User: The target is a PAS fold-4 domain-containing protein from a Nitrospinota bacterium, and the binder is a 65-residue minibinder.

Target: MNLGRLFGNGGRSRRDAEMDFAAMMDIVPAGVMFADRDLVLRYMNRTAFAWLRQLEPHLREKAERALGKPLDSFHRDPGLLRKVLSDPRNLPYRARIQVGPEAFDLFVGPVFGEDGGYLGPLVLWEQSTKKLELQRKVDELVCRERELTENIRRAAETLAIEIDKWQKET

Starting binder: MSRAEMAYIIILYAHEQMKPGTDFIVSVEFQDERGRFYVELELSGDDTEEEVRRKHEEYVRRHYN

A model of the two together, with the target as the first chain:
């Protein structure tokens, strides 16, 4: 899917538009999503779309249904998410979220127009499942290394005591 | 907004995306100058909003009170 068509040429009609925004966002190694002040999802790069497609078996909605709809249209209490994302004073924030076997690093930041008006949230997210798993394995190994080092220290103390006893008896 | 309230909103949003009949762990971690804040809940796609709220409040009470 070419998400560049959603932003068209309107946002790139100046000298600054020499670079294709959608092409630039598609090489970012993170999912990129933008919603307007009404939380309607206006943009999704290819990475974000691909990851939503991979998550569809675990989710209620298909990835293609998300674009053009309010982010809070699926909430049982639609006001809660809107309170967070509609007020830029709650932003930016970073979180790590785990849902089942998948983990994501999330950054949500406010976008402001030239006049300083809030335009909506930009969401960056990156699948971090393997990174988190590797980090857990490293932590486990560090813990085991500390235990082994302590056991070696205790054994060395015992040997030192026994050597001292031996030397005094001799 | 407190980190417990923010975490609840995120967890509730994630839960609303779950298929009925599924079970899995949903967790949220914040890291700031006050340190790490972490919530981990075992949720079912069939849980009601009240059940999600109750699980969240119990976790927070147990770990942060």
């Amino acid at each position: 899917m070419n998400l560049g068509r959603l932003f068209g040429n309107g946002g790139r009609s100046r000298r600054d538009a020499e670079m294709d925004f959608a092409a630039m966002m598609d090489i970012v190694p993170a999912g990129v999503m933008f919603a307007d002040r009404d939380l309607v999802l206006r943009y999704m790069n290819r990475t974000a779309f691909a990851w939503l497609r991979q998550l569809e078996p675990h989710l209620r909605e298909k990835a293609e249904r998300a674009l053009g709809k309010p982010l809070d249209s699926f909430h049982r209490d639609p006001g809660l998410l809107r309170k967070v994302l509609s007020d830029p004073r709650n932003l930016p924030y970073r979180a790590r979220i785990q849902v089942g076997p998948e983990a994501f690093d999330l950054f949500v930041g406010p976008v402001f127009g030239e006049d300083g008006g809030y335009l909506g949230p930009l969401v960056l997210w990156e699948q971090s499942t393997k990174k988190l798993e590797l980090q857990r394995k490293v932590d486990e190994l560090v813990c085991r290394e500390r235990e082994l080092t302590e056991n070696i220290r205790r054994a060395a103390e015992t040997l030192a005591i026994e050597i001292d006893k031996w030397q005094k008896e001799t | 907004m407190s980190r417990a309230e923010m975490a609840y909103i995120i967890i509730l949003y994630a839960h609303e995306q779950m298929k009925p009949g599924t079970d899995f762990i949903v967790s949220v971690e914040f890291q700031d100058e006050r340190g790490r804040f972490y919530v981990e809940l075992e949720l079912s796609g069939d849980d009601t909003e009240e059940e999600v709220r109750r699980k969240h409040e119990e976790y927070v009470r147990r770990h942060y009170n």

How does the binder sit?

Expert: All structures and outcomes here are computed, so any change in binding is a prediction rather than a measurement. The binder's first helix lays M6, I9, I10 and Y13 against a patch formed by target H75, L80, L81, V84, Y93 and I97. Binder residues 16 to 19 meet target P57 to R60, with E16 also reaching H75 and R76. The binder's first strand pairs with the target strand running from R96 to G100.

User: Binder Q17, on the first helix, shares a backbone hydrogen bond with target R60. What does Q17N do?

Expert: Predicted binding is about the same, so the starting design remains the parent sequence, the best so far, on which each variant is built. N17 keeps the bond, which probably does not need the longer side chain.

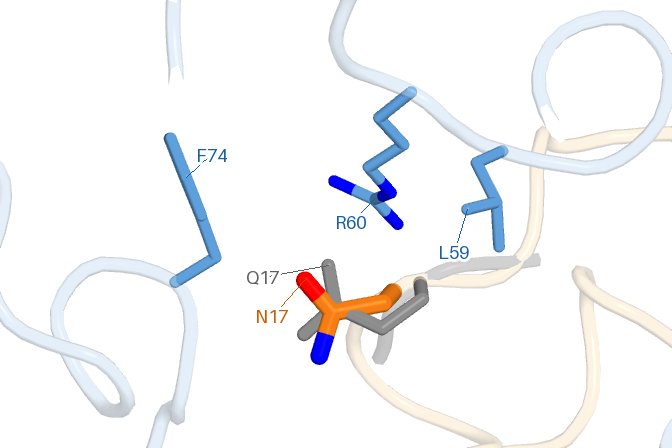
Q17N beside target L59, R60 and F74, with the old side chain gray, the new one orange and target residues blue. The close-ups each come from a single predicted structure, whose polar contacts are dashed; some don't hold up in repeat predictions, and the text doesn't count them.

User: Binder E49, on the second helix, lies near the like charge of target D77. What about E49A?

Expert: There is no real change in predicted binding, and E49 stays. A49 only grazes target R76. Any repulsion from D77 seems to cost little.

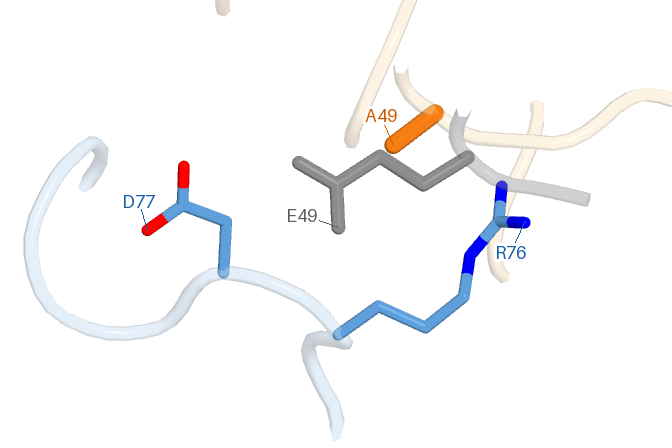
E49A with target R76 and D77.

User: D23, on the binder's first strand, has no steady target contact. And D23E?

Expert: Predicted binding is similar, though doubtful, because the variant cannot be placed reliably on the target. The contacts offer no explanation, and D23 is kept.

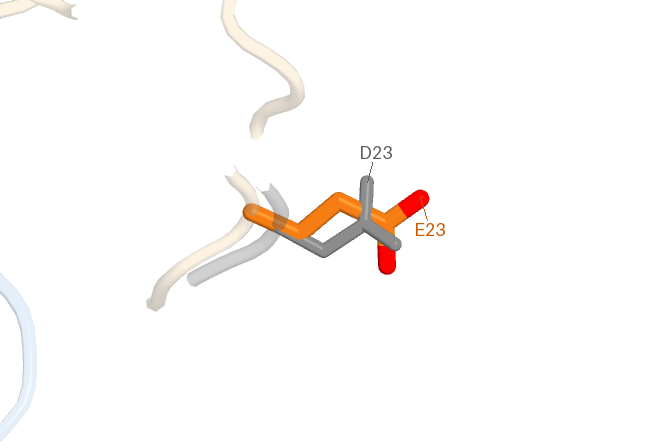
D23E, with no target residue close enough to draw.

User: The binder's loop residue K19 lies against target P57, H58 and L59 and hydrogen-bonds to the P57 backbone. How does K19Y fare?

Expert: Predicted binding is weaker, so K19 stays. No dependable pose emerges, but a rigid ring may fit poorly where lysine offers both a flexible stem and a hydrogen-bonding tip.

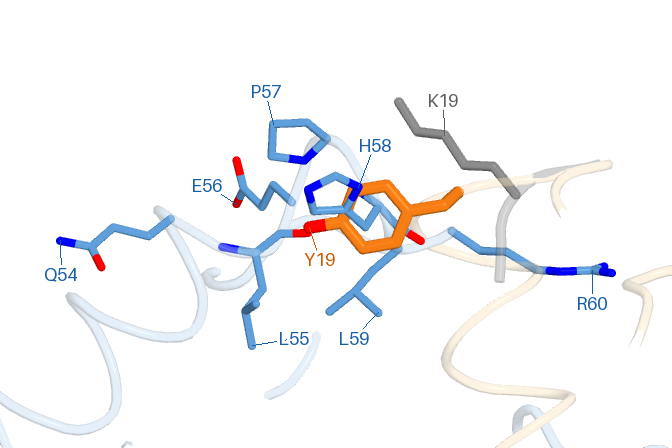
K19Y laid onto the parent's pose, with target Q54 to R60.

User: Binder I9 rests on target L80, L81 and V84. What happens with I9V?

Expert: Predicted binding holds level, and the parent is unchanged. V9 reaches the same three residues, and binder Y8 now touches L80, so a slightly smaller hydrophobic side chain appears sufficient.

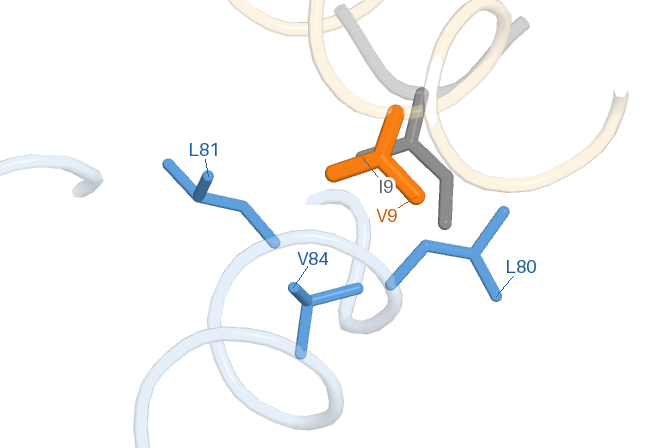
I9V against target L80, L81 and V84.

User: Back at binder E49, near target D77, what about E49Q?

Expert: The mutation leaves predicted binding much as it was and is not kept. Q49 leans on target R76, but as with alanine, removing the charge brings no evident benefit.

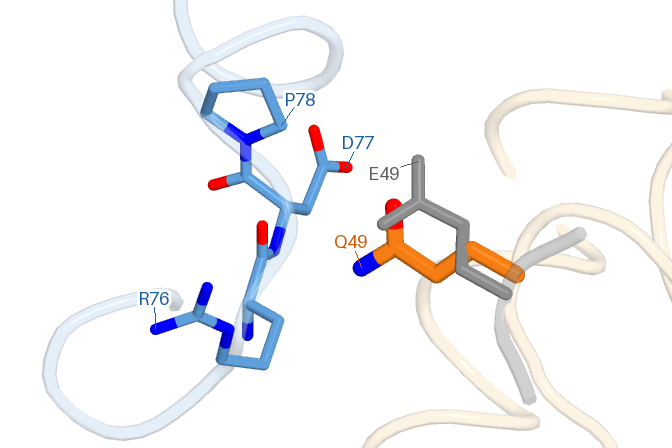
E49Q with target R76, D77 and P78.

User: V28, on the binder's first strand, just brushes target A95 and R96. What does V28R do?

Expert: It makes predicted binding weaker and is dropped. The pose is uncertain, but in the parent's arrangement arginine would lie among target residues such as L71, L85 and I97, probably too oily a setting for a charge.

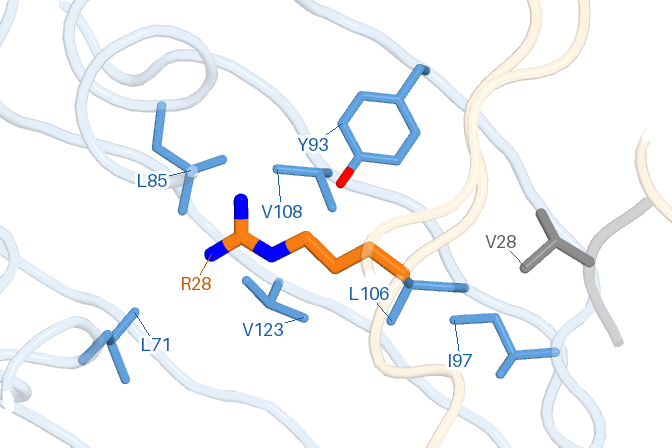
V28R laid onto the parent's pose, near target L71, L85, Y93, I97 and L106.

User: Binder E16 touches target H75 and R76 and hydrogen-bonds to their backbones, while its own backbone bonds to R60. And E16S?

Expert: Predicted binding hardly moves, and E16 stays. S16 keeps only the H75 contact, while binder K19 gains a backbone bond to target H58. Either that compensates or the lost bonds contribute little.

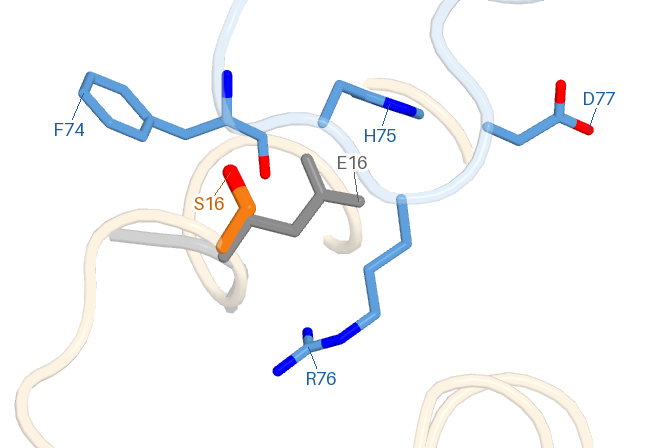
E16S with target F74 to D77.

User: Binder E29 pairs backbone to backbone with target R96. How does E29K do?

Expert: This variant is weaker in predicted binding, so E29 is retained. It has no trustworthy pose, though a positive charge beside R96 could plausibly disturb the strand pairing.

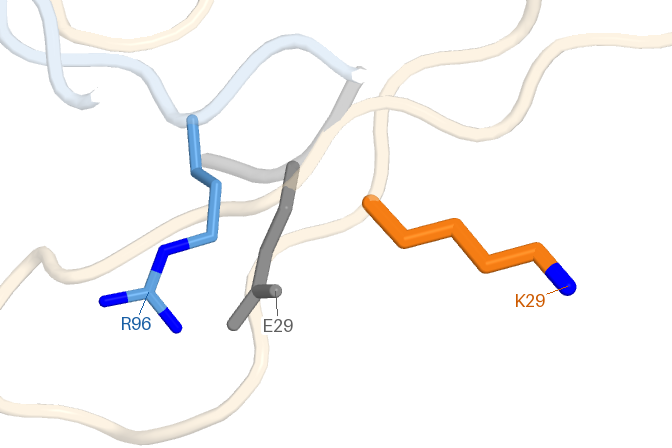
E29K laid onto the parent's pose, beside target R96.

User: Returning to binder Q17 and its backbone bond with target R60, what about Q17E?

Expert: Predicted binding is stronger, and this becomes the parent sequence. E17 loses that bond and only skims target L55 and H58. Elsewhere, binder Y13 gains hydrogen bonds to the backbones of target D77 and L81, and binder M1 bonds to target N90, while E16 and K19 each lose a bond. The acid may suit the nearby positive R60, but its own contacts do not explain the gain.

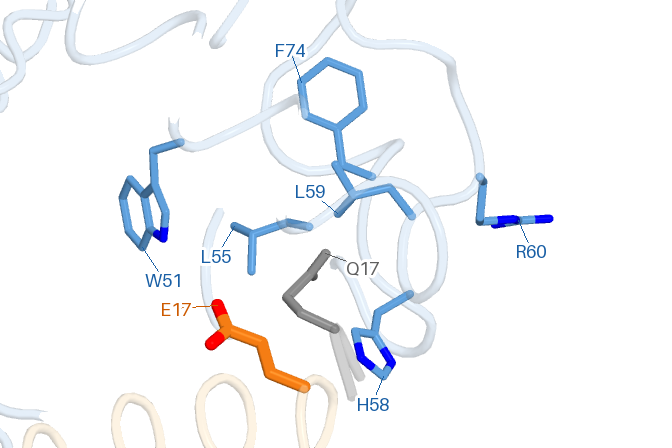
Q17E among target W51, L55, H58, L59, R60 and F74.

User: Binder S27 pairs with target Q98 through the backbone. What does S27G do?

Expert: With glycine, predicted binding is weaker and no pose is convincing, so S27 stays. Glycine's flexibility probably loosens the strand that must line up with the target.

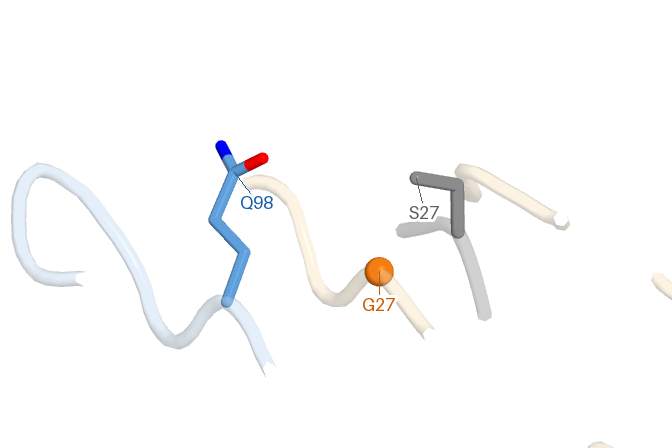
S27G beside target Q98.

User: Binder E17 lightly touches target L55 and H58. What about E17D?

Expert: Predicted binding is far stronger, and D17 is carried forward. It restores the backbone bond with target R60 and adds a hydrogen bond to H75. The pose shifts: binder I10 moves from target I97 to Y93, binder Y13 reaches target D72, and the strand pairing slides by two residues, putting binder S27 opposite target R96. Since asparagine made no difference and glutamate helped less, charge and short reach probably matter together.

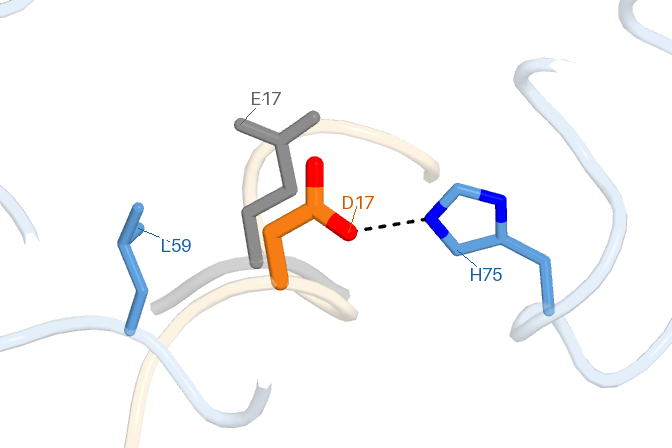
E17D with target L59 and H75, the old binder laid onto the new pose.

User: With binder S27 now backbone-paired to target R96, how does S27V fare?

Expert: Predicted binding is essentially unchanged, and serine stays. V27 keeps the pairing and also rests on R96, suggesting that the backbone does most of the work here.

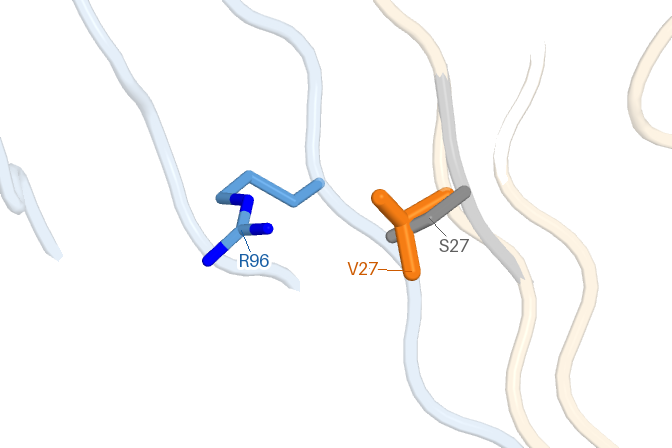
S27V beside target R96.

User: Binder I10 sits against target Y93. And I10E?

Expert: The result is weaker predicted binding, so I10 is kept. E10 hydrogen-bonds to Y93, but the pose shifts, and binder I9 and Y13 lose contact with target L81 and D72, respectively. The new bond probably cannot repay the cost of a charge in a hydrophobic patch.

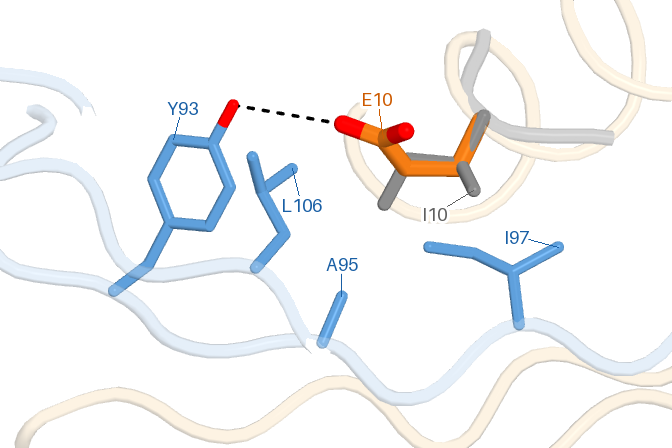
I10E with target Y93, A95, I97 and L106, the old binder laid onto the new pose.

User: Binder E16 touches target H75 and hydrogen-bonds with R60 and the R76 backbone. What does E16Y do?

Expert: Predicted binding stays comparable, and the parent stands. Y16 keeps the backbone bond to R60 and lies on H75 and R76, while binder Y13 loses bonds to target P78 and L81. Taken with serine, this suggests a tolerant position.

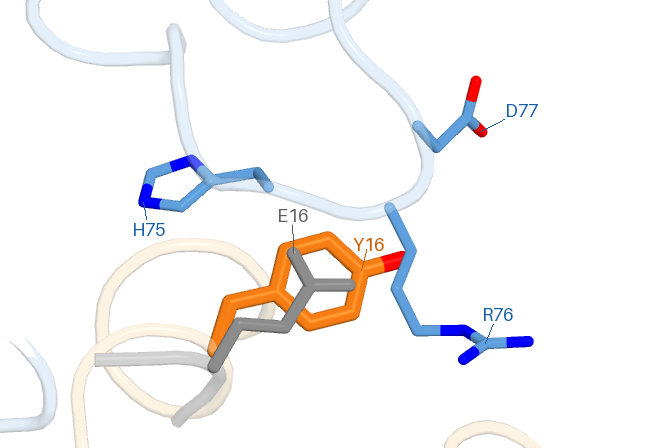
E16Y with target H75, R76 and D77.

User: What about S27Q, at the binder serine paired with target R96?

Expert: It makes no appreciable difference to predicted binding and is not adopted. Like valine, Q27 preserves the pairing and adds contact with R96 that seems to count for little.

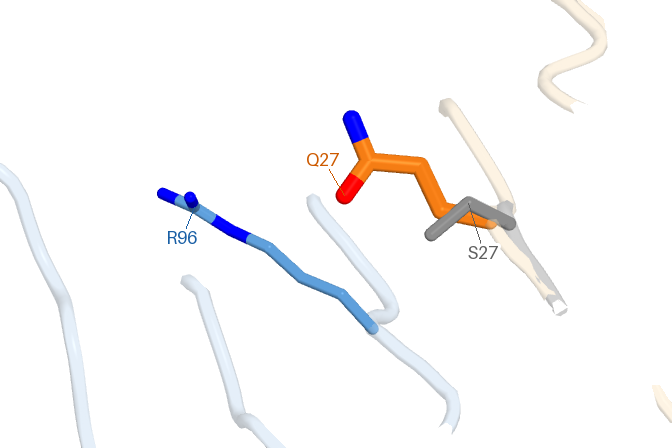
S27Q beside target R96.

User: F24, on the binder's first strand, lies on target V99. How does F24R do?

Expert: Predicted binding is far weaker, and F24 stays. R24 touches target V99 and G100, but the pose shifts, with binder M6 and I9 leaving target V84, and I9 also leaving L81. The ring likely provides a hydrophobic anchor that arginine cannot replace.

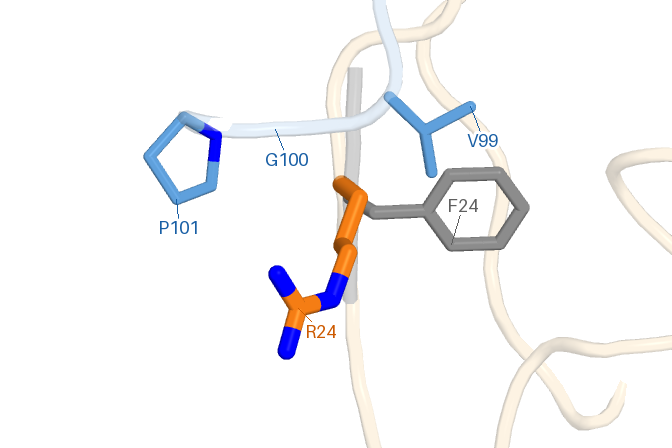
F24R with target V99, G100 and P101, the old binder laid onto the new pose.

User: In the current parent, binder E49 forms a salt bridge with target R76. What does E49Q do here?

Expert: Predicted binding remains about equal, so E49 is left in place. Q49 makes only glancing contact with R76, which suggests the salt bridge adds little.

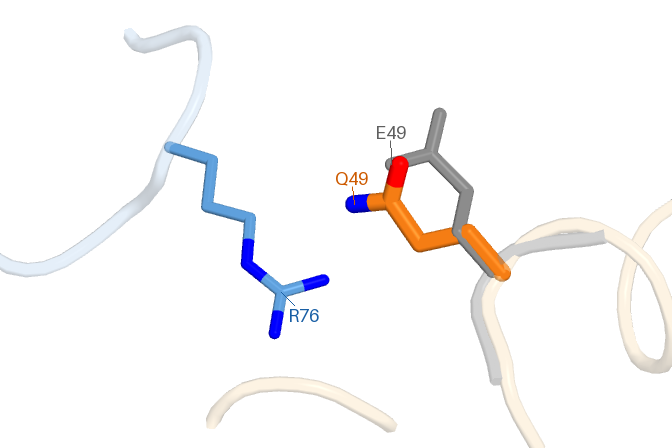
E49Q beside target R76.

User: Binder I25 rests on target Q98 and pairs with its backbone. And I25E?

Expert: No clear difference appears in predicted binding, and I25 stays. E25 loses the side-chain contact but keeps the backbone bond, apparently the part that matters.

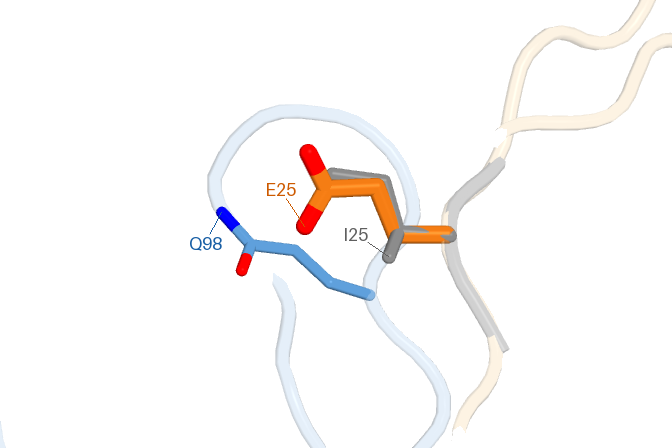
I25E beside target Q98.

User: Which design comes out best?

Expert: The best differs from the start only by Q17D, reached through glutamate. Its predicted binding is far stronger, and its interface is modelled with confidence.

Final binder: MSRAEMAYIIILYAHEDMKPGTDFIVSVEFQDERGRFYVELELSGDDTEEEVRRKHEEYVRRHYN

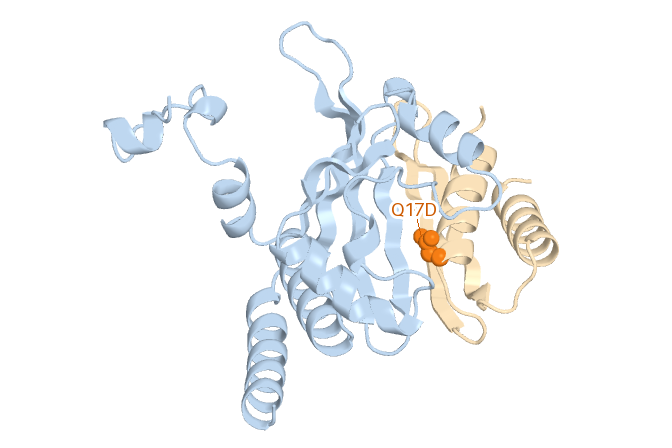
The final complex, target pale blue and binder pale orange, with the changed side chain as orange spheres.

User: What does this target want from a binder?

Expert: The predictions favor a short acid at binder position 17, bonding with target R60 and H75, and lysine over tyrosine at 19, along target P57 to L59. They favor hydrophobic side chains at 9, against target L80, L81 and V84, and at 10, against Y93, plus phenylalanine at 24, on V99. Binder Y13 lies against the target's D72 to L81 region, though no variant tests it.

Binder positions 25, 27 and 29 pair with target Q98, R96 and R94 through the backbone. Positions 25 and 27 accept some variety in side chain, as do 16 and 49. The predictions argue against glutamate at 10 and arginine at 24 and, judging from the earlier strand pairing and less certain poses, against glycine at 27, arginine at 28 and lysine at 29.